# Worked Problems: A Nanobody Against a HicB-like Antitoxin

The target is a HicB-like antitoxin of toxin-antitoxin system domain-containing protein.

Target sequence: MEFTAVYIEVPEGFIAFVEELPGVNTQGETLQEARENLQEATAMVLEANRELAEQSLAGKTVVKEQFVPVP

Starting nanobody, numbered sequentially along the chain: QVQLQESGGGLVQAGGSLRLSCAASGSTISSRFMGWYRQAPGKEREFVAGIDYDGNANYADSVKGRFTISRDNAKNTVYLQMNSLKPEDTAVYYCAVLRHYIGGPIFGTGILVDYWGQGTQVTVSS

The two are predicted to dock like this:
Amino acid sequence: MEFTAVYIEVPEGFIAFVEELPGVNTQGETLQEARENLQEATAMVLEANRELAEQSLAGKTVVKEQFVPVP
Amino acid sequence: QVQLQESGGGLVQAGGSLRLSCAASGSTISSRFMGWYRQAPGKEREFVAGIDYDGNANYADSVKGRFTISRDNAKNTVYLQMNSLKPEDTAVYYCAVLRHYIGGPIFGTGILVDYWGQGTQVTVSS
């Protein structure tokens, strides 16, 4: 599964987001900066989602496995 | 480089209102993510409110319903309207340009700040 990065040119440079991850937004003064910031923001969101999910699992018997969605 | 200057702070009685302004210079802020933070004596600086370029806003739980962040892009300025002020709101308030804007129920707004303002003191007397 691949994510789609979107960069929109604006007076201050670029705004950026990932189409598949609503609510994850960043910016950069250059396209390269926006790319780097998008990587950072995406990593932060995925880790925070993992942490929140882990909190909800306390006290439960669970099975975990790697999941790679097919197109 | 953007420079941020806050104004509108002061002394106000509990239950009162203040409106803070944050004037930006050196660059436009019309497409930037903007925020307000505050720092009370002896405490860490904390998020108060954030606004994206479309005007969508998020607030810390402690200020929801009392504070409103807004922007006026023609004036290159961000505002914080503070109503129903409490002594606990006493702090230096800082305007900020946020690197990211992460909305929704899972995350707070922008946890990384690219540019900080100078700060303005708000003192709420009981």

The structures and binding effects given here are plausible, but all are computed and none has been measured.

## 1. Ser30 to Arg

Problem: Position 30 lies in the binder's first binding loop (CDR1). One replacement, Ser30 to Arg, swaps a small polar side chain for a long, positively charged one. What happens to predicted binding?

Solution: The predicted effect is close to neutral, so the parent sequence stays as it is. In the parent, Ser30 hydrogen-bonds to the target's Glu12 through both its backbone and its side chain. Arg30 keeps only the backbone bond, and the neighbouring Ile29 loses its own backbone bond to Glu12. A positive charge near an acidic residue should be welcome, which may offset these losses, but the model shows no new salt bridge.

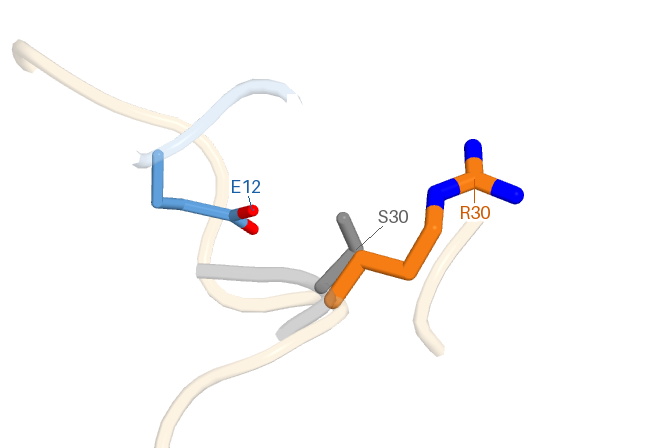
Close-up of Ser30 to Arg beside the target's Glu12, with the old side chain in gray, the new one in orange and the target in blue. Dashes in these pictures mark polar contacts in a single prediction; the text follows the consensus of the predictions, so the two can differ.

## 2. Ser31 to Lys with Arg99 to Tyr

Problem: This design makes two replacements. Ser31 to Lys adds a positive charge in CDR1, while Arg99 to Tyr removes one from the long third loop (CDR3). Does the trade pay?

Solution: No; the predicted effect is strongly negative, and the parent sequence is kept. There, Ser31 touches Val10 and hydrogen-bonds to Glu12, while Arg99 lies against Asn37 on the target's helix and forms a salt bridge with Glu40. The model cannot place the new side chains reliably. Tyrosine carries no charge to pair with Glu40, which probably hurts, but the two replacements come together and neither can be blamed alone.

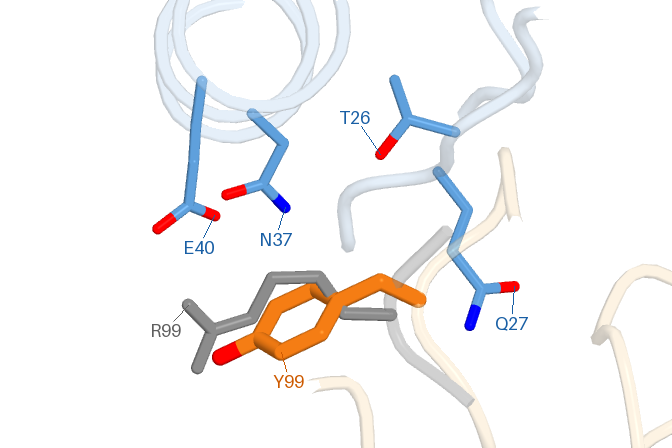
Close-up of Arg99 to Tyr, the variant laid onto the earlier design's pose, with the target's Thr26, Gln27, Asn37 and Glu40.

## 3. Gly103 to Asn with Ile106 to Pro

Problem: Both replacements fall in CDR3. Gly103 to Asn adds a polar side chain, and Ile106 to Pro exchanges a flexible apolar one for a compact, rigid one. Better or worse?

Solution: The predicted effect is positive, and this design becomes the parent sequence. Position 103 keeps its backbone-to-backbone hydrogen bond with the target's Gly23, so asparagine adds no visible contact of its own. At 106, isoleucine only grazes Asn49, whereas proline rests against Ala48 on the helix. Phe33 also gains contact with Ile15, although Ile29 and Tyr115 each lose a hydrogen bond, to Glu12 and Glu29. Small apolar Pro106 against small apolar Ala48 is a likely contributor, though the pair is not separated.

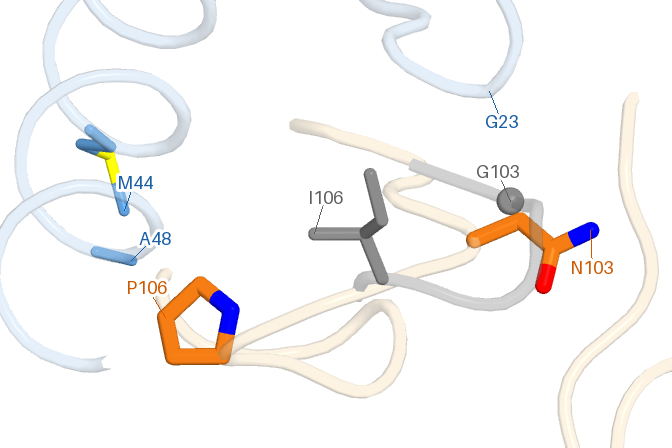
Close-up of Ile106 to Pro and Gly103 to Asn, the old binder laid onto the new pose, with the target's Gly23, Met44 and Ala48.

## 4. Phe33 to Pro with Asn103 to Ser

Problem: Phe33 to Pro removes an aromatic ring from CDR1, and Asn103 to Ser shortens the polar side chain in CDR3. Can the interface afford to lose the ring?

Solution: Apparently it can: the predicted effect is positive, and the design is carried forward as the new parent sequence. Phe33 had touched Ile15, Asn25, Thr26 and Gln27, while Pro33 merely grazes Gln27. Ser103 keeps the backbone pairing with Gly23 and adds a side-chain hydrogen bond to that glycine's backbone. Around them, Arg32 now contacts Gln27, and both Asp52 and Tyr53 reach Asn25, while Thr28, Ser30 and Ser31 each lose a contact. A small polar side chain seems to suit Gly23, but the share owed to Pro33 is unknown.

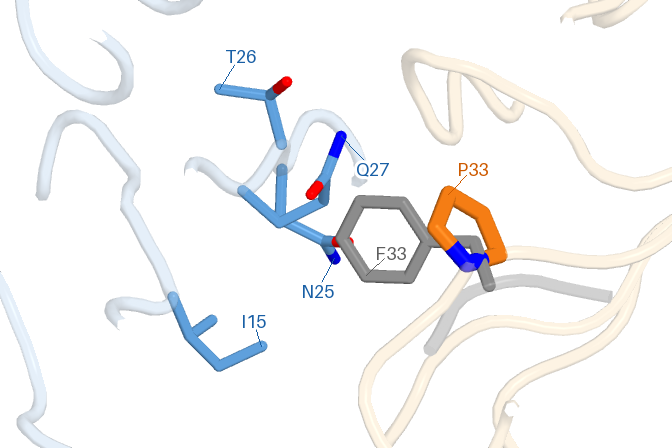
Close-up of Phe33 to Pro beside the target's Ile15, Asn25, Thr26 and Gln27.

## 5. Tyr53 to Glu with Tyr101 to Leu

Problem: Two tyrosines change at once. Tyr53 to Glu puts a negative charge in the second loop (CDR2), and Tyr101 to Leu puts a purely apolar side chain in CDR3. What follows?

Solution: A strongly negative predicted effect, so the parent sequence stands. In it, Tyr53 covers Ile15 and Asn25, and Tyr101 lies against Gly23 and Asn25 while its backbone pairs with that of Asn25. Neither replacement has a dependable position in the model. Placing a charged glutamate where a ring had met apolar Ile15 is a plausible cause, but the loss cannot be divided between the two sites.

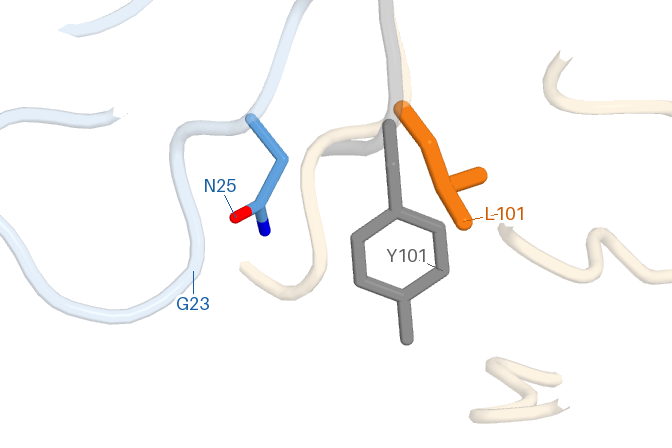
Close-up of Tyr101 to Leu beside the target's Gly23 and Asn25.

## 6. Tyr53 to Asn with Tyr101 to Phe

Problem: The same two positions now receive milder chemistry. Tyr53 to Asn is polar but uncharged, and Tyr101 to Phe keeps the ring and drops only the hydroxyl. Is that gentle enough?

Solution: It is not. Again the predicted effect is strongly negative, and the parent sequence is retained. The contacts at stake are those of both tyrosines with Asn25, plus Ile15 for Tyr53 and Gly23 for Tyr101, and once more the model settles on no trustworthy arrangement. Asparagine is smaller than tyrosine and has no ring to cover Ile15, which may matter. Whether Phe101 would be tolerated alone remains open.

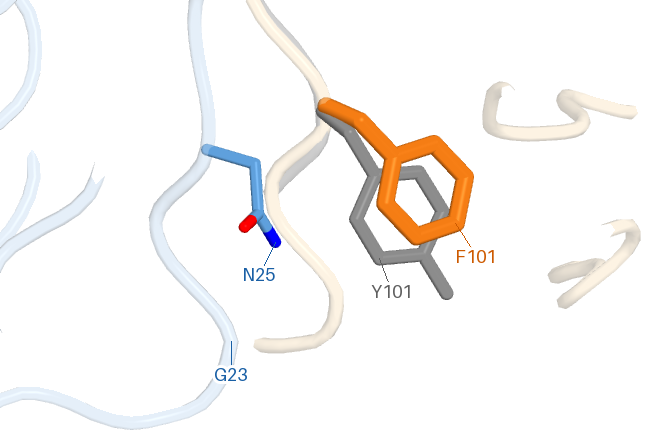
Close-up of Tyr101 to Phe beside the target's Gly23 and Asn25.

## 7. Asp52 to Glu with Ile111 to Val

Problem: Both replacements look conservative. Asp52 to Glu keeps the negative charge in CDR2 on a longer side chain, and Ile111 to Val trims an apolar one in CDR3. Do they pass unnoticed?

Solution: Far from it: the predicted effect is strongly negative, and the parent sequence does not change. Asp52 hydrogen-bonds to Asn25; Glu52 still touches that residue but loses the bond. Tyr53 and Tyr101 also lose their packing on Asn25, and Tyr101 lets go of Gly23. Val111 gains contact with Met44, and Ser30 and Ser31 pick up contacts near Glu12, without rescuing the design. The extra length of glutamate may disturb the group around Asn25, though Val111 changes at the same time.

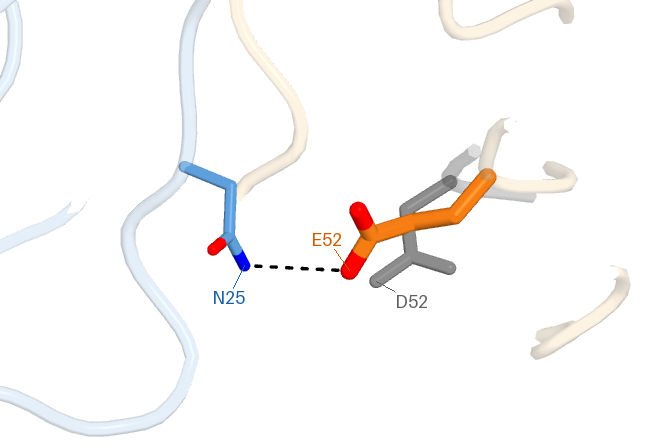
Close-up of Asp52 to Glu beside the target's Asn25.

## 8. Tyr101 to Thr with Leu112 to Gly

Problem: Two CDR3 side chains shrink. Tyr101 to Thr gives up the ring but keeps a hydroxyl, and Leu112 to Gly removes the side chain entirely. How does the design fare?

Solution: Badly, by prediction: the effect is strongly negative, and the parent sequence remains in place. Tyr101 gives up a ring that lies against Gly23 and Asn25, and Leu112 gives up contact with Glu40 and Met44 on the helix. The altered residues have no reliable pose to read. Lost contact surface at both sites is the simplest inference, with no way to rank the two.

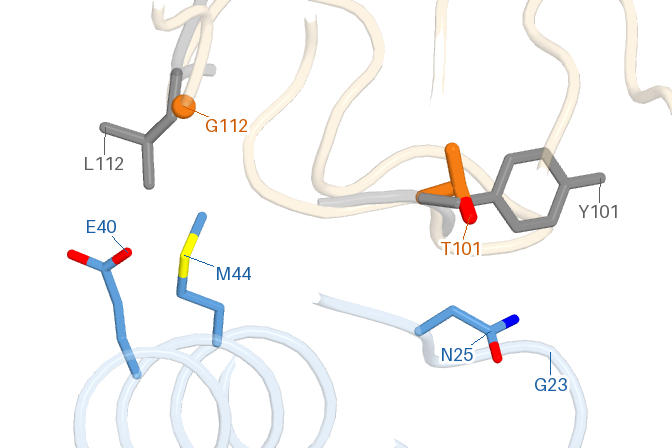
Close-up of Tyr101 to Thr and Leu112 to Gly, with the target's Gly23, Asn25, Glu40 and Met44.

## 9. Ser31 to Phe with His100 to Val

Problem: Here both replacements favor apolar chemistry. Ser31 to Phe adds a large ring in CDR1, and His100 to Val replaces a polar ring in CDR3. Is greasier better?

Solution: Not in this combination. The predicted effect is strongly negative, and the parent sequence is kept. His100 is a hub there: it hydrogen-bonds to Thr26 and Glu40 and also touches Asn37 and Ala41. Ser31 makes only a modest contact with Ile15. Valine's side chain cannot form hydrogen bonds, so the loss of that hub is a reasonable suspect. With no confident placement for either new residue, Phe31 is neither cleared nor condemned.

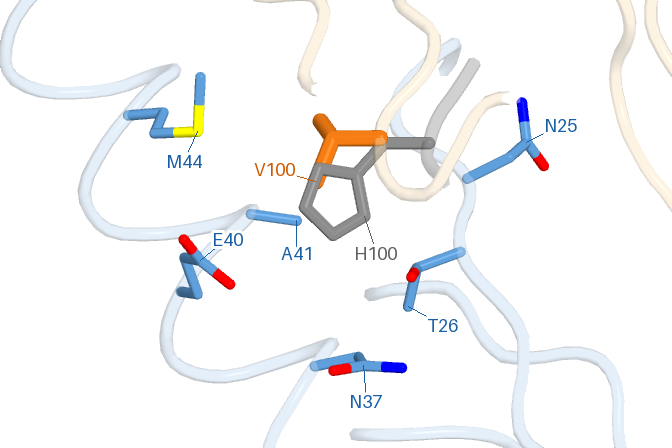
Close-up of His100 to Val beside the target's Asn25, Thr26, Asn37, Glu40, Ala41 and Met44.

## 10. Arg32 to Ile

Problem: A single replacement in CDR1, Arg32 to Ile, exchanges a long positive side chain for an apolar one. What does the charge contribute?

Solution: Judging by the model, a good deal: the predicted effect is strongly negative, and the parent sequence holds. Arg32 lies along Gln27, whereas Ile32 sits against Glu12. Thr28, Ser30 and Ser31 gain contacts with Glu12 or Val10, but Asp52 loses its hydrogen bond to Asn25, Tyr53 its packing there, and Arg99 a backbone bond to Gln27. An apolar side chain is a poor partner for acidic Glu12, and because this replacement stands alone, the loss belongs to it.

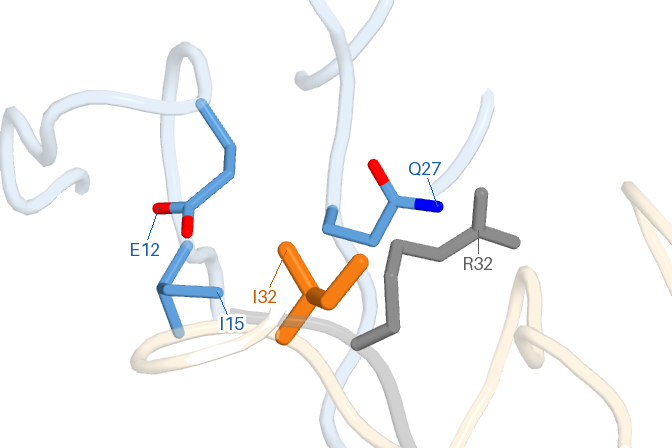
Close-up of Arg32 to Ile beside the target's Glu12, Ile15 and Gln27.

## 11. Ser31 to His

Problem: Ser31 to His, on its own, places a polar ring in CDR1. Does the larger side chain earn its place?

Solution: The predicted effect is strongly negative, so the parent sequence goes on unchanged. Yet the contacts look richer. Ser31 touches Ile15, while His31 reaches Val10 and Glu12 and hydrogen-bonds to Glu12. Thr28 and Ser30's backbone also bond to Glu12, and Arg32 forms a salt bridge with Glu29. On the debit side are Ser30's side-chain bond to Glu12, Arg32's contact with Gln27 and Asp52's bond to Asn25. This tally does not explain so large a drop; a longer list of contacts is no guarantee of stronger predicted binding.

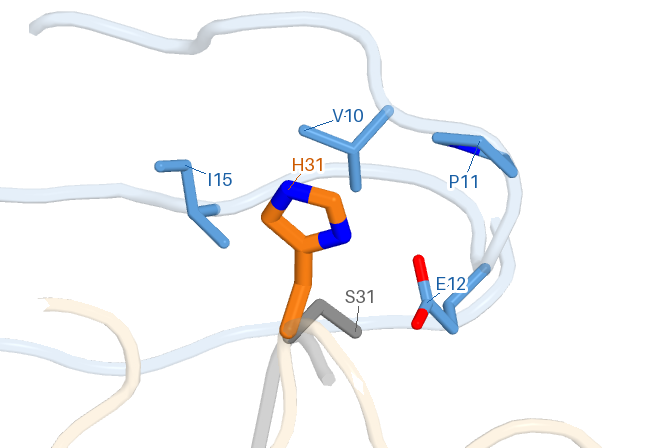
Close-up of Ser31 to His beside the target's Val10, Pro11, Glu12 and Ile15.

## 12. Pro105 to Arg with Leu112 to Val

Problem: In CDR3, Pro105 to Arg introduces a long charged side chain, and Leu112 to Val makes an apolar one slightly smaller. Is there room for the charge?

Solution: The model suggests not, since the predicted effect is strongly negative; the parent sequence survives. Pro105 rests on Leu52 of the target's helix, and Leu112 on Glu40 and Met44. No firm position emerges for either replacement. A charged arginine is a poor match for apolar Leu52, which probably counts against the design, though Val112 may share the blame.

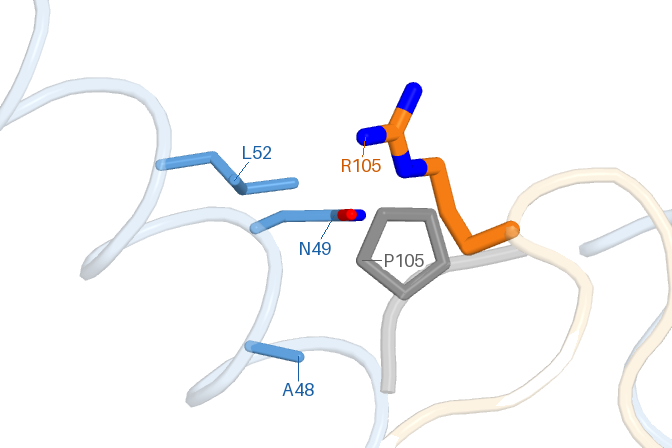
Close-up of Pro105 to Arg beside the target's Ala48, Asn49 and Leu52.

## 13. Ile102 to Phe

Problem: Ile102 to Phe is a lone replacement in CDR3, trading one apolar side chain for a larger, aromatic one. Does size help here?

Solution: Yes: the predicted effect is positive, and the design becomes the new parent sequence. Ile102 touches Val24 and Val45. Phe102 holds both and extends to Ala41 and Met44 along the helix. Meanwhile Arg32 exchanges its contact with Gln27 for a salt bridge with Glu29. A larger apolar ring covering more of an apolar patch is the likely reason, and no second replacement clouds the comparison.

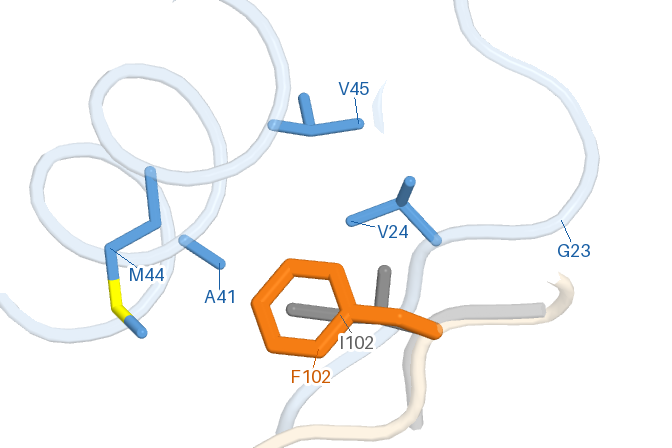
Close-up of Ile102 to Phe beside the target's Gly23, Val24, Ala41, Met44 and Val45.

## 14. Tyr53 to Ser with Phe102 to Gln

Problem: Tyr53 to Ser shrinks a CDR2 side chain to a small polar one, and Phe102 to Gln turns an apolar CDR3 position polar. What is the cost?

Solution: A heavy one, with a strongly negative predicted effect; the parent sequence is not replaced. Phe102 covers Val24, Ala41, Met44 and Val45, and Tyr53 covers Ile15 and Asn25. In the variant, neither site can be placed with confidence. Polar glutamine is ill suited to a patch this apolar, a likely but unisolated cause, since Ser53 arrives with it.

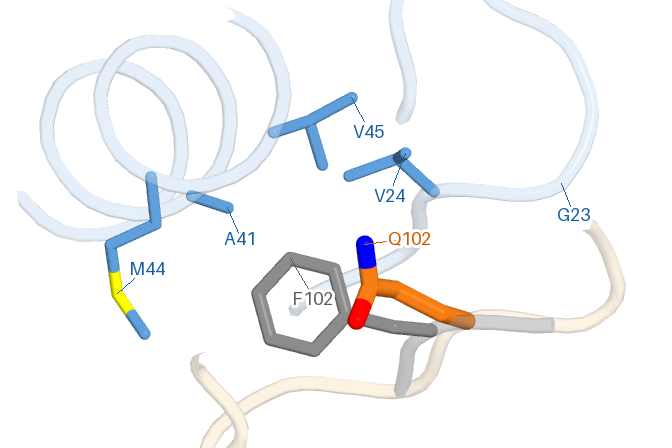
Close-up of Phe102 to Gln beside the target's Gly23, Val24, Ala41, Met44 and Val45.

## 15. Arg32 to Met with Ser103 to Tyr

Problem: Arg32 to Met keeps much of the length in CDR1 but loses the charge, and Ser103 to Tyr puts a bulky ring in CDR3. Can either loop adapt?

Solution: Seemingly not: the predicted effect is strongly negative, and the parent sequence persists. Arg32 forms a salt bridge with Glu29, which uncharged methionine cannot do. Ser103 pairs with Gly23 through its backbone and also bonds to that glycine's backbone through its side chain. The model offers no reliable view of the new contacts, so how much Tyr103 adds to the damage is unclear.

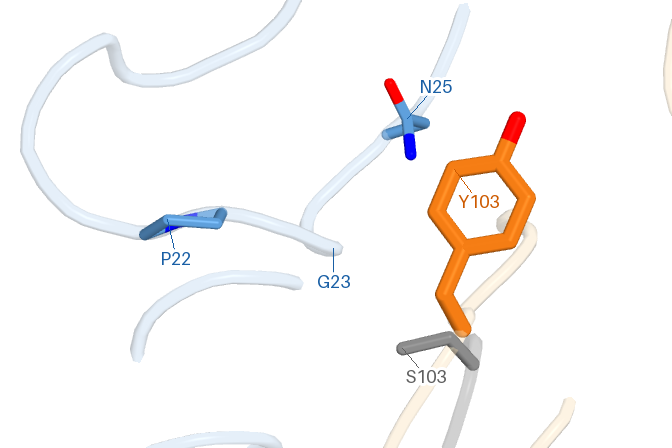
Close-up of Ser103 to Tyr beside the target's Pro22, Gly23 and Asn25.

## 16. Ser103 to Ile with Asp114 to Asn

Problem: Ser103 to Ile makes a small polar CDR3 position apolar, and Asp114 to Asn removes a negative charge further along the loop. Does the design tolerate this?

Solution: The predicted effect is strongly negative, and the parent sequence stays. Ile103 keeps the backbone pairing and the packing on Gly23 but loses the side-chain hydrogen bond, as an apolar side chain must. Position 114 only grazes Gln27 before and after. Elsewhere, Asp52 loses its contacts with Asn25 and Ser31 leaves Ile15, while Thr28, Ser30 and Ser31 gain contacts near Glu12. The lost bond at 103 may contribute, but Asn114 cannot be excluded.

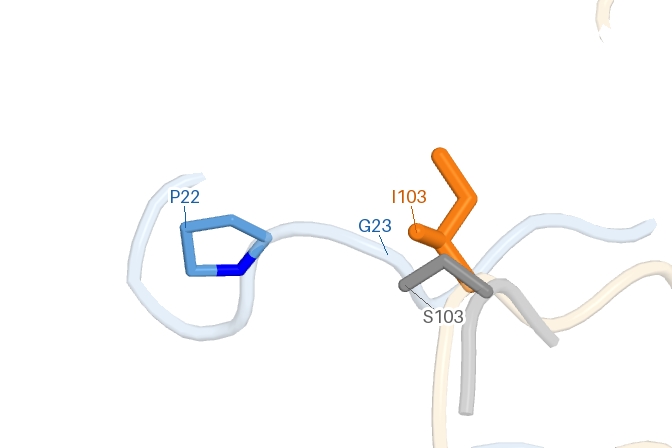
Close-up of Ser103 to Ile beside the target's Pro22 and Gly23.

## 17. Asp52 to His with His100 to Gln

Problem: Asp52 to His swaps an acid for a ring in CDR2, while His100 to Gln swaps a ring for a flexible polar chain in CDR3. Is polarity enough?

Solution: It does not appear so. The predicted effect is strongly negative, and the parent sequence is unchanged. Asp52 hydrogen-bonds to Asn25, and His100 bonds to Thr26 and Glu40 while resting on Asn37 and Ala41. Glutamine can form hydrogen bonds but lacks the ring, so shape may matter as well as polarity at 100. The variant's contacts are too uncertain to test this, and His52 changes alongside.

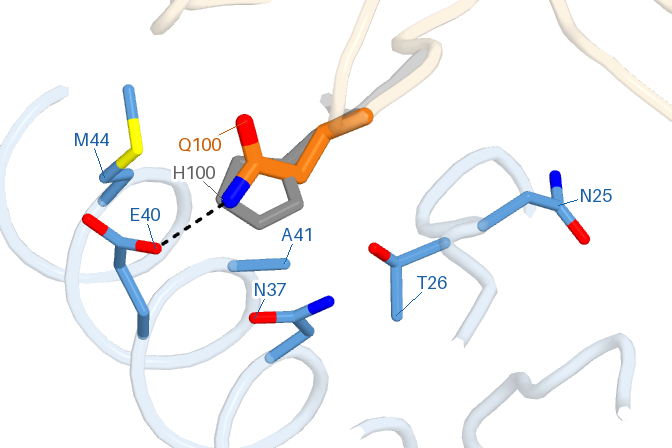
Close-up of His100 to Gln beside the target's Asn25, Thr26, Asn37, Glu40, Ala41 and Met44.

## 18. Leu98 to Thr with Phe102 to Trp

Problem: Both replacements are in CDR3. Leu98 to Thr makes an apolar side chain smaller and more polar, and Phe102 to Trp enlarges an aromatic one. Does a still bigger ring cover still more?

Solution: No, it covers less, and the predicted effect is strongly negative; the parent sequence is retained. Trp102 keeps Val24 and Val45 but loses Ala41 and Met44. Leu98 only grazes Gln27, and Thr98 has no steady contact. The whole pose shifts: Phe107 gains Ala48, while Thr28, Ser31 and Arg32 lose Glu12, Ile15 and Glu29 respectively. Tryptophan may be too large for this patch, although Thr98 could also play a part.

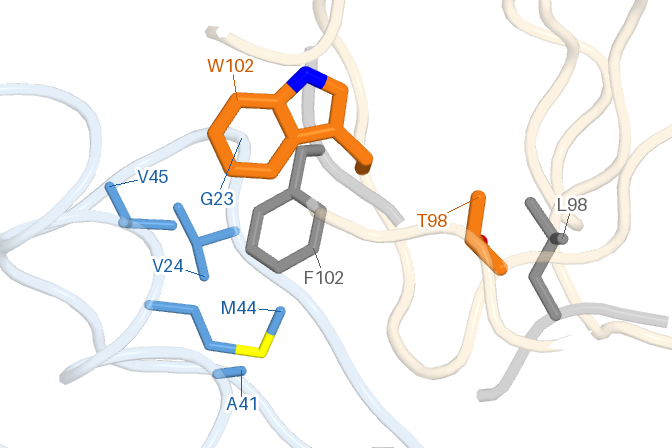
Close-up of Phe102 to Trp and Leu98 to Thr, with the target's Gly23, Val24, Ala41, Met44 and Val45.

## 19. Ser31 to Ile

Problem: Ser31 to Ile, made alone, gives CDR1 a mid-sized apolar side chain. What does it do?

Solution: The predicted effect is positive, and the design replaces the parent sequence. Ser31 touches only Ile15, whereas Ile31 also reaches Glu12 and Gln27. Arg32 returns to Gln27, giving up its salt bridge with Glu29, and Asp52 loses its packing on Asn25 but keeps its hydrogen bond. Apolar contact between Ile31 and the target's Ile15 is the probable source of the gain.

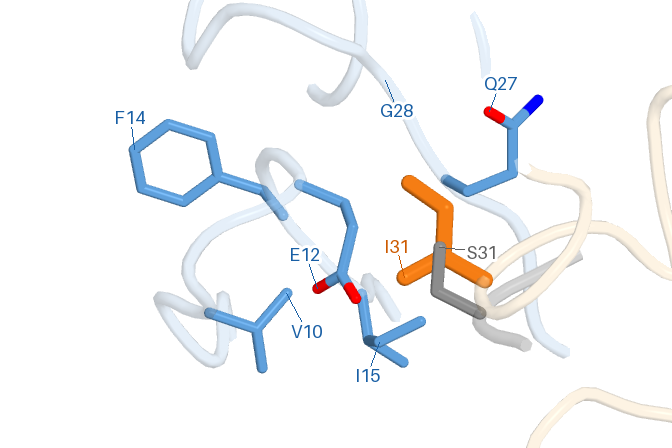
Close-up of Ser31 to Ile beside the target's Val10, Glu12, Phe14, Ile15, Gln27 and Gly28.

## The best design

The design from problem 19 is the best overall, and its predicted effect relative to the starting nanobody is strongly positive. It carries Ile31, Pro33, Phe102, Ser103 and Pro106.

Final sequence: QVQLQESGGGLVQAGGSLRLSCAASGSTISIRPMGWYRQAPGKEREFVAGIDYDGNANYADSVKGRFTISRDNAKNTVYLQMNSLKPEDTAVYYCAVLRHYFSGPPFGTGILVDYWGQGTQVTVSS

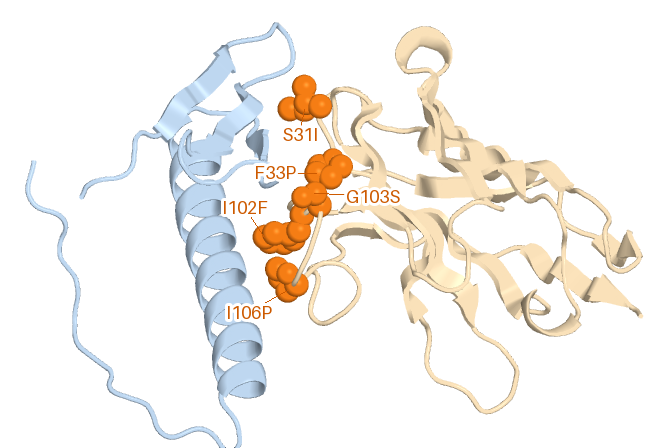
The whole final complex, target in pale blue and binder in pale orange, with the side chains that differ from the start as orange spheres.

## What this target wants from a binder

The predictions favor a CDR3 that is apolar where it meets the target's helix and polar at its edges. Position 102 wants phenylalanine against Val24, Ala41, Met44 and Val45; isoleucine covers less, and the designs with glutamine or tryptophan fare far worse, though each carries a second replacement. Prolines at 105 and 106 suit Leu52, Met44 and Ala48, and charge at 105 looks risky. Leu112 is best left alone. Position 103 wants something small and polar beside Gly23: serine serves well, while the designs with tyrosine or isoleucine lose heavily.

Charge and hydrogen bonding matter around Glu40 and Thr26, where Arg99 and His100 work side by side. Around Asn25, the predictions favor keeping Asp52, Tyr53 and Tyr101. Every design that alters one of these five residues does far worse, but always with two replacements at once, so their individual weights are unknown.

In CDR1, Arg32 should keep its positive charge near Glu12 and Glu29; its replacement by isoleucine is costly on its own. Position 31 favors isoleucine over serine, and histidine there is clearly unfavorable. Position 30 tolerates arginine without gain, and proline at 33 is acceptable in the company of Ser103.

Above all, avoid polar or charged side chains against the apolar helix patch, bulk beside Gly23, and judging a design by how many contacts it makes.